Designing an antibody against the flagellar chaperone FliS

A lone phenylalanine was the only aromatic residue in a helical site on FliS, a flagellar secretion chaperone from Desulfovibrionales. Leucines, methionines and charged side chains shared the surface with it. All structures and binding effects described here were predicted by computer, and none was measured.

The target sequence was: MYSNAARAYFSTKVNTTSQEELVVMLFEAAIKFLEQAKIKIEEKDYQEKGNAISKTLDIIAELDSSLNTERGGEVAQNLHALYQFCQSRLLMANLKMDVQIIDEVIGMLKEVGSAFAEVIQSQKLK

The starting antibody Fv was: VH: QVQLVQSGAEVKKPGASVKVSCKAFGYNFTGYYIHWVRQAPGQGLEWVGWISRSGDYTRYAQKFQGRVTMTRDTSISTAYMELSRLRSDDTAVYYCARTPLGPFFGMDSWGQGTMVTVSS VL: DIQMTQSPSSVSASVGDRVTIACQASQYVDNYLNWYQQRPGKAPQLLIYAASKLQSGVPSRFSGSGSGTDFTLTINSLQPEDFATYYCQQSFYYPSTFGGGTKLEIK

Predicted starting complex, target first:
């Protein structure tokens, strides 16, 4: 089940979208909020920067909490570690107003998204 | 049996370029970042940079920025590092190494190293 | 850049001894600290990741501890094959940086 924040964000799409598609939408939303956070840092709008980063942290926490690390093996454990790293870096970015750290996290989320898409595509070919 | 096999030793003159290859065996190549780490004779390890699993992203240590290019070719499971405008202090063994999913993981498999000698 | 300071730079010990190697980061790196072993003429090999997690296939006599800025690699009951140079590496900030190494010699 998706978190309250994720459900609120995707409420109308959840009823017609597979679980795998909802995960992809969560990655896309997280990246969009991080792009917004970078803009808000440049505009010195610290309240909206904090809101954007907070929404991203909520999405990452939902992605992390939906992992089955006990049954998902090494892949699930590695995803958990990556999500925790992203959260740690985003807390630092928020504190230091560091857009370079935000770009780092955006890149990692895009790479995870493509890895996840490869798994989905592999399952379809079976 | 994960294995990274690098291209052979190179001898170059100052100002030249070198391109080192790193071919992967025994694992899903596109699941891993490839890092390059060098070691000058008798010295410690120095991180050069990485290329992401898709190849769309690279990060280089500042001292190499503008001289290094990292690429990968998924069709032949091979990563490359090209270093240009070589200097004598670029003489080192260059290693490739992999990390899963993200660059902050431990480098859990390494190539055998490629000696690059830059002599005038 | 994050300075990684290893101590000692070399240590002599006997088979069966307990050896500790320290690594200090110039800034907070959380637990994003890895340990590598490099035997002469060979590529490095991962021993410990995330400060304290043992890499698959590494003997349990190796352990890592610490967080933040101060880290320790411990080798219990030293074996002849443990004669090597050991490096710590932080992966929290760019550029990723290694310690200067600790050469472990057998008495």
């Amino acid at each position: 089940m998706y978190s309250n924040a994720a459900r609120a964000y995707f409420s109308t799409k959840v009823n017609t979208t597979s679980q795998e598609e909802l995960v992809v939408m969560l990655f896309e939303a997280a990246i969009k909020f991080l792009e917004q956070a970078k803009i808000k840092i440049e505009e010195k709008d610290y309240q909206e920067k904090g809101n954007a980063i907070s929404k991203t942290l909520d999405i990452i926490a939902e992605l992390d909490s939906s992992l089955n690390t006990e049954r998902g093996g090494e892949v699930a454990q590695n995803l958990h570690a990556l999500y925790q790293f992203c959260q740690s870096r985003l807390l630092m970015a928020n504190l230091k107003m560091d857009v370079q750290i935000i770009d780092e996290v955006i890149g990692m989320l895009k790479e995870v998204g493509s890895a996840f898409a490869e798994v989905i595509q592999s399952q379809k070919l079976k | 049996q994960v294995q990274l096999v690098q291209s052979g030793a190179e001898v170059k003159k100052p100002g030249a370029s070198v391109k080192v290859s790193c071919k992967a065996f025994g694992y899903n190549f596109t699941g891993y970042y490839i890092h390059w780490v060098r070691q000058a004779p008798g010295q410690g390890l120095e991180w050069v940079g990485w290329i992401s699993r898709s190849g769309d992203y690279t990060r280089y240590a500042q001292k190499f920025q503008g001289r290094v290019t990292m690429t990968r070719d998924t069709s032949i499971s091979t990563a490359y590092m090209e270093l240009s405008r070589l200097r004598s202090d670029d003489t080192a063994v260059y290693y490739c190494a992999r990390t899963p999913l993200g660059p902050f993981f431990g480098m859990d498999s390494w190539g055998q190293g490629t000696m690059v000698t830059v002599s005038s | 850049d994050i300075q990684m300071t290893q101590s000692p730079s070399s240590v002599s010990a006997s088979v069966g001894d307990r050896v500790t190697i320290a690594c200090q980061a110039s800034q907070y790196v959380d637990n994003y600290l890895n340990w590598y072993q490099q035997r002469p003429g060979k590529a490095p090999q991962l021993l410990i990741y995330a400060a304290s997690k043992l890499q698959s296939g590494v003997p349990s006599r190796f352990s890592g501890s610490g967080s933040g800025t101060d880290f320790t690699l411990t080798i219990n009951s030293l074996q002849p094959e443990d004669f090597a140079t050991y490096y710590c590496q932080q992966s929290f900030y760019y550029p990723s940086t290694f310690g200067g190494g600790t050469k472990l010699e057998i008495k």

HC and LC mark residues of the antibody's heavy and light chains, numbered sequentially along each chain. The starting design had no reliably predicted position on FliS. Each round was compared with the parent sequence, meaning the best design up to that point.

Round 1 combined HC L101V in CDR-H3 with LC F92Q in CDR-L3, and the variant ranked lower. Both substitutions reduced hydrophobic surface, but neither design was placed firmly enough for contacts to explain the result.

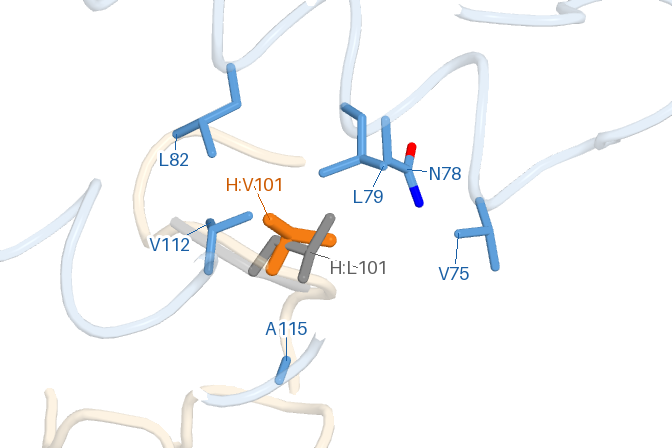
HC L101V is shown with the old side chain in gray, the new one in orange and target residues, including N78, L79 and L82, in blue. Throughout, dashed lines are the polar contacts of just the one model drawn; the text goes by what most predictions agree on, which may be fewer bonds.

In round 2, HC Y57S in CDR-H2 and LC Y32V in CDR-L1 were together expected to hurt. Two aromatic rings gave way to small side chains, and the placement stayed uncertain.

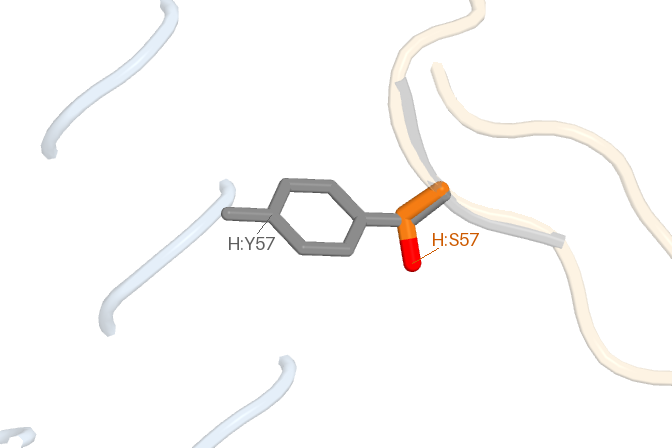
HC Y57S is shown with the old binder laid onto the new pose and no target residue near enough to draw.

Round 3 tried HC G106P in CDR-H3, which was predicted to be harmful. Proline restricts a backbone that glycine leaves flexible, but no dependable complex emerged to show why that mattered. The starting design remained the parent sequence.

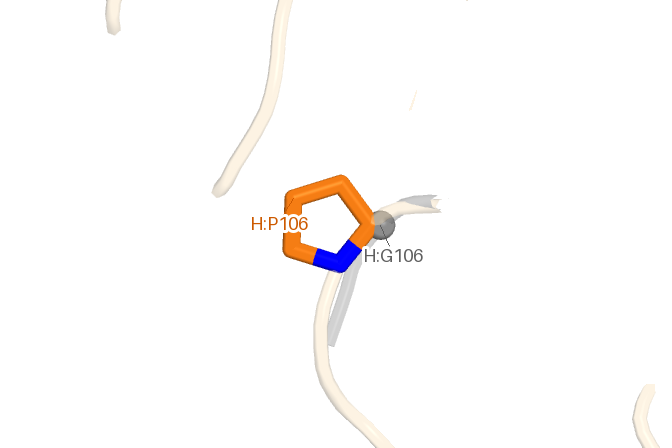
HC G106P is shown with no target residue within drawing range.

Round 4 paired HC G106P with LC D30E in CDR-L1, and the design ranked far higher. The antibody now had a well-defined place on the helices. LC E30 formed a hydrogen bond with target S88, perhaps because glutamate reaches farther than aspartate, while HC P106 made no consistent target contact. Since the proline alone had ranked lower, LC D30E made the difference in this background, although it was never tested without the proline. Both substitutions entered the parent sequence.

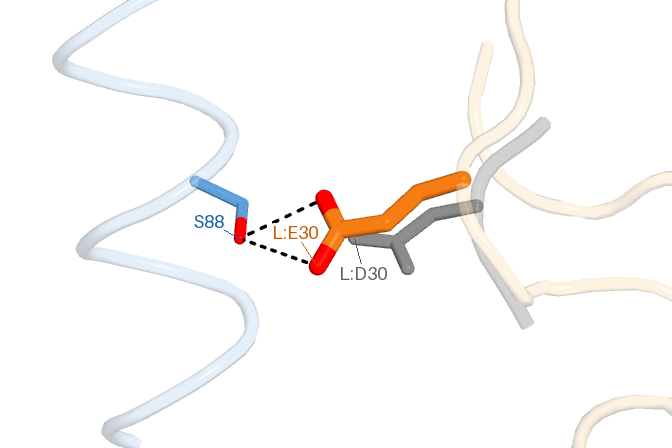
LC D30E is shown beside target S88.

HC P100I, in round 5, was expected to reduce affinity sharply. This CDR-H3 proline had rested against target N78, and with isoleucine the complex became uncertain. The ring may have shaped the loop as well as supplying a contact.

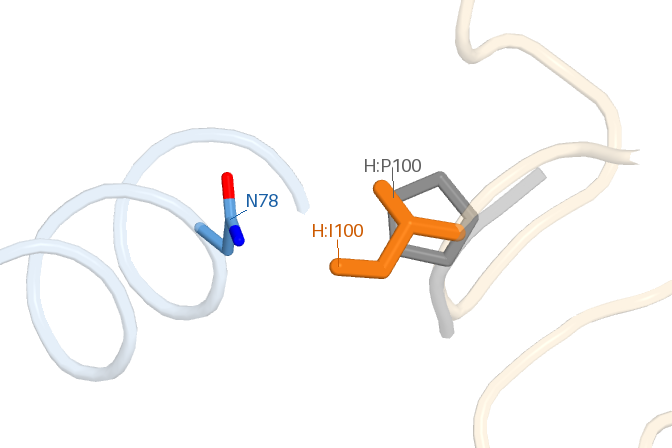
HC P100I is shown beside target N78.

Round 6 introduced HC S54K and HC D56T in CDR-H2, making the antibody much less likely to bind, by the model. HC S54 had held target E111 through backbone and side-chain hydrogen bonds, whereas HC D56 had put a negative charge near that same glutamate. Adding a lysine and removing an acid looked favorable on charge alone, yet the variant had no clear placement. The serine's hydrogen-bond geometry may have mattered more than charge.

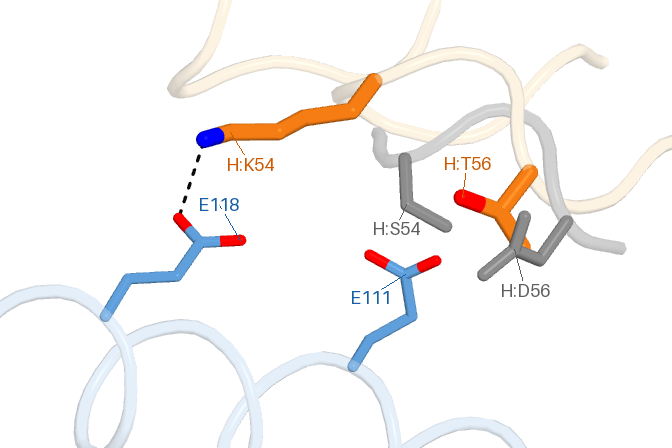
HC S54K and HC D56T are shown with target E111 and E118.

In round 7, HC G31Y in CDR-H1 together with HC L101V ranked far lower. HC G31 had made no lasting target contact, but HC L101 had lain against target N78 and L79. The variant could not be placed reliably. Valine may have been too short, or tyrosine too bulky, and the pair left these possibilities unresolved.

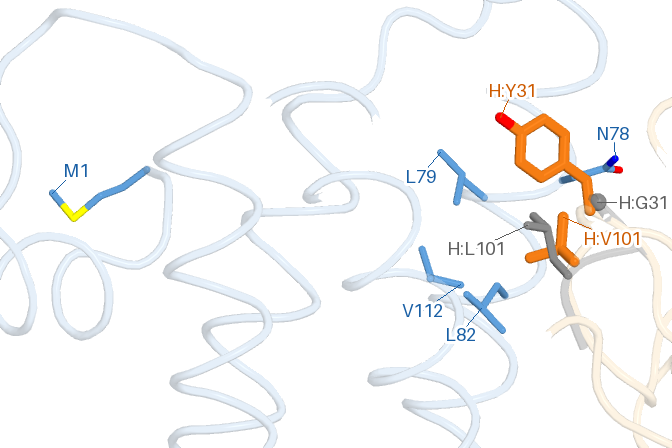
HC L101V and HC G31Y are shown with target M1, N78, L79, L82 and V112.

Round 8 brought HC Y57R and LC F92W, a pair predicted to be very harmful. HC Y57 had leaned on target E111. LC F92 had covered target F85, S88 and R89, with a backbone hydrogen bond to the arginine. Neither a positive charge near the glutamate nor a larger ring was enough to preserve a defined complex when they came together.

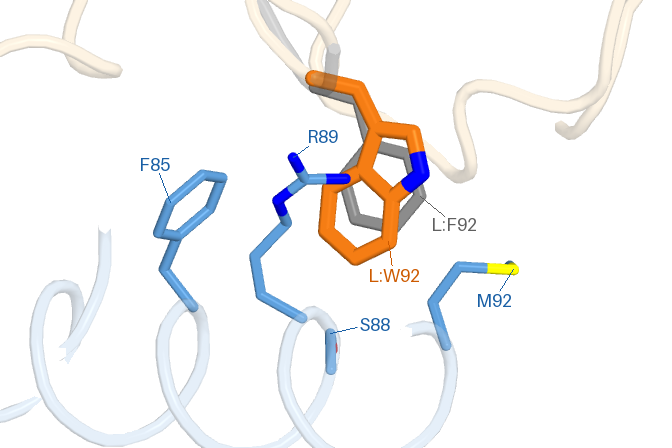
LC F92W is shown with target F85, S88, R89 and M92, with the variant laid onto the earlier design's pose.

Round 9 tested LC F92I alone, and it was expected to hurt badly. The contacts with target F85, S88 and R89 gave way to an uncertain arrangement. Hydrophobicity was evidently insufficient here, and isoleucine's branch next to the backbone may have suited the loop poorly.

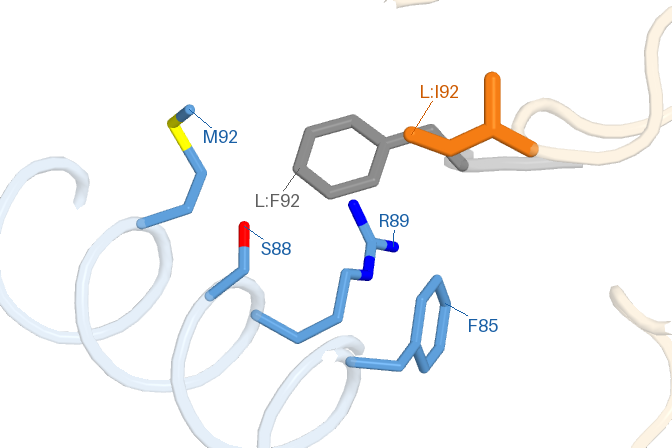
LC F92I is shown with target F85, S88, R89 and M92.

With HC S54I and HC D56G, round 10 ranked far lower. Isoleucine lacked the hydroxyl that had bonded to target E111, and glycine probably loosened the loop. As in round 6, removing the nearby acid along with the serine left no settled complex. This pointed toward HC S54, though neither position was ever changed alone.

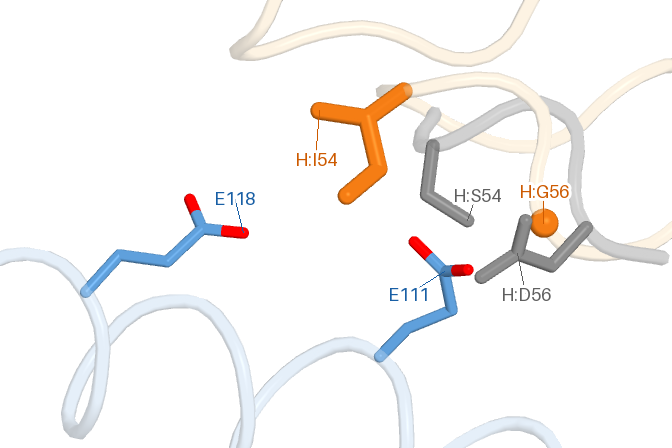
HC S54I and HC D56G are shown with target E111 and E118.

In round 11, HC G31S and HC S52F were expected to reduce affinity greatly. HC S52, in CDR-H2, had nestled against target E111 and formed a hydrogen bond with it, while HC G31 had no regular partner. The variant lost its defined position, plausibly because phenylalanine removed a donor and crowded the glutamate, although HC G31S could have contributed.

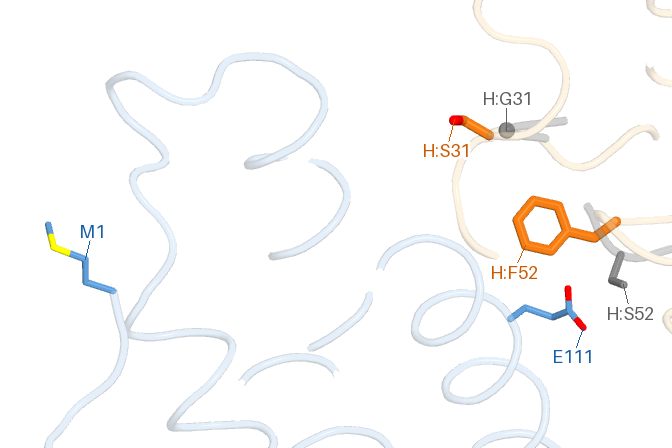
HC S52F and HC G31S are shown with target M1 and E111.

Round 12 combined HC F104P with LC F92V, and binding became far less likely, by the model. HC F104, in CDR-H3, had occupied a hydrophobic patch formed by target A81, L82, F85 and M108. Proline probably could not fill that space, and valine repeated the branching of round 9 at a position that had met target F85 and R89. Either could have explained the loss of a reliable placement. The parent sequence was still that of round 4.

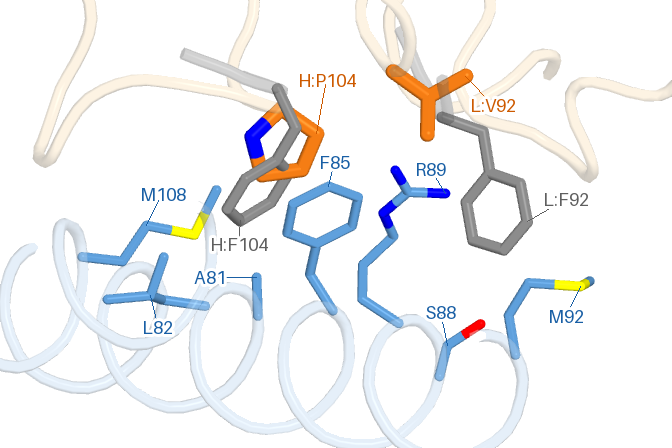
LC F92V and HC F104P are shown with target residues including A81, L82, F85, R89 and M108.

Round 13 introduced HC R53P in CDR-H2 and LC N31S in CDR-L1, which together were expected to enhance affinity. HC R53 had formed salt bridges with target E111 and E118, and hydrogen bonds with target S114 and the E111 backbone. Proline kept only the arginine's packing against E111. LC residue 31 had no stable target contact before or after, and the bond from LC E30 to target S88 disappeared. The contacts therefore did not explain the gain. Proline may have steadied the loop between HC S52 and HC S54. Both substitutions were carried forward.

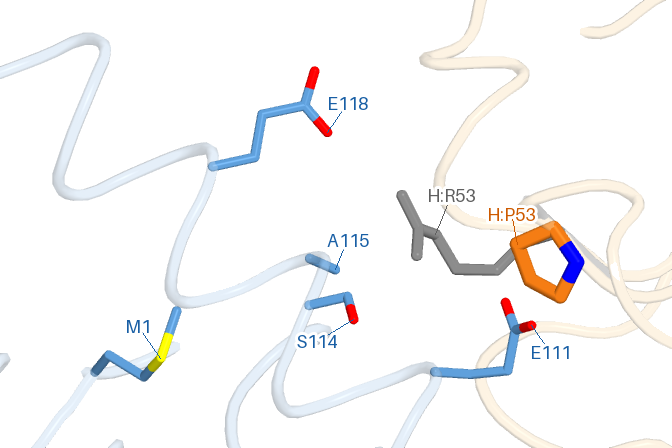
HC R53P is shown with target residues including E111, S114 and E118.

LC F92S, in round 14, was predicted to be helpful and joined the parent sequence. The phenylalanine's packing against target F85 and R89 was lost, but the backbone hydrogen bond to R89, absent after round 13, returned. Neighboring LC Y93 also gained contact with that arginine. A small polar side chain may have let CDR-L3 settle in a way that the larger or branched replacements had not.

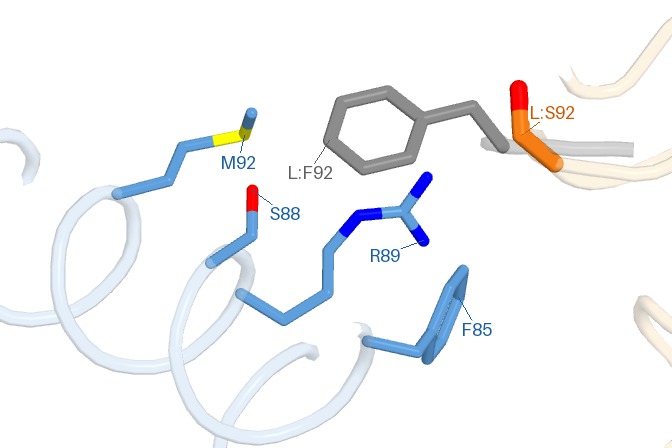
LC F92S is shown with target F85, S88, R89 and M92.

Round 15 made the reversion HC P53R, which ranked far lower. Proline had sat against target E111, and restoring arginine left the complex undefined instead of recovering the salt bridges. This single substitution isolated the value of the proline in this background, consistent with a role in loop shape.

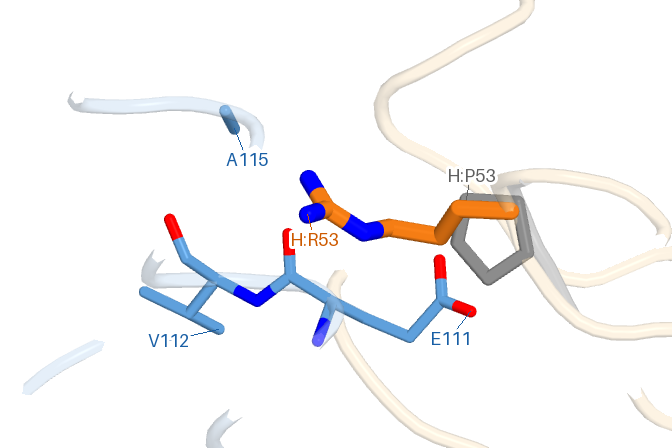
HC P53R is shown with target E111, V112 and A115, with the variant laid onto the earlier design's pose.

In round 16, HC P53K and HC Y57P were expected to hurt severely. The parent residues had touched target E111 and G107, respectively, and the variant had no trustworthy placement. Lysine may have shared arginine's drawback, while the new proline removed an aromatic contact and could have distorted CDR-H2. Neither substitution was kept.

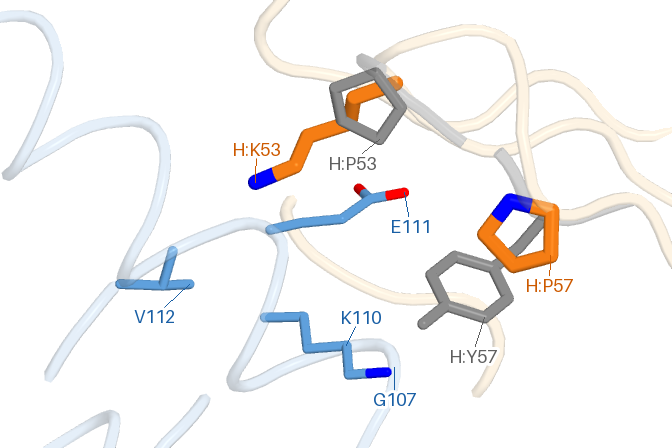
HC P53K and HC Y57P are shown with target G107, K110, E111 and V112.

The best design overall came from round 14 and carried HC R53P, HC G106P, LC D30E, LC N31S and LC F92S. It ranked far higher than the start, and its interface was predicted with confidence.

Its sequence was: VH: QVQLVQSGAEVKKPGASVKVSCKAFGYNFTGYYIHWVRQAPGQGLEWVGWISPSGDYTRYAQKFQGRVTMTRDTSISTAYMELSRLRSDDTAVYYCARTPLGPFFPMDSWGQGTMVTVSS VL: DIQMTQSPSSVSASVGDRVTIACQASQYVESYLNWYQQRPGKAPQLLIYAASKLQSGVPSRFSGSGSGTDFTLTINSLQPEDFATYYCQQSSYYPSTFGGGTKLEIK

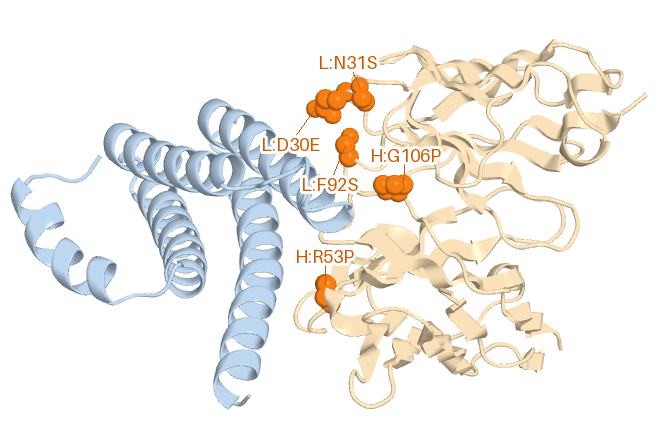
The whole final complex is shown with the target in pale blue, the binder in pale orange and side chains that differ from the start as orange spheres.

The predictions favored a binder that engaged three neighboring parts of FliS. The largely hydrophobic center called for nonpolar CDR-H3 side chains: HC L101 on target N78 and L79, HC P103 on target M108, and HC F104 and HC F105 over target A81 and L82. HC F104 and LC Y32 both met the distinctive target F85. Target E111 was best served by small hydrogen-bond donors, HC S52 and HC S54, with HC P53 between them and HC Y57 nearby on target G107. Target R89 favored a small LC S92 beside an aromatic LC Y93, which also reached target M92.

The predictions also favored keeping HC P100 and the pairing of HC P106 with LC E30. They argued against long basic residues at HC 53 and side chains branched next to the backbone at LC 92. With less certainty, because the evidence came from paired substitutions, they disfavored bulk at HC 52 or HC 54 and smaller residues at HC 101 or HC 104. Close fit and loop shape appeared to count for more on this surface than added positive charge.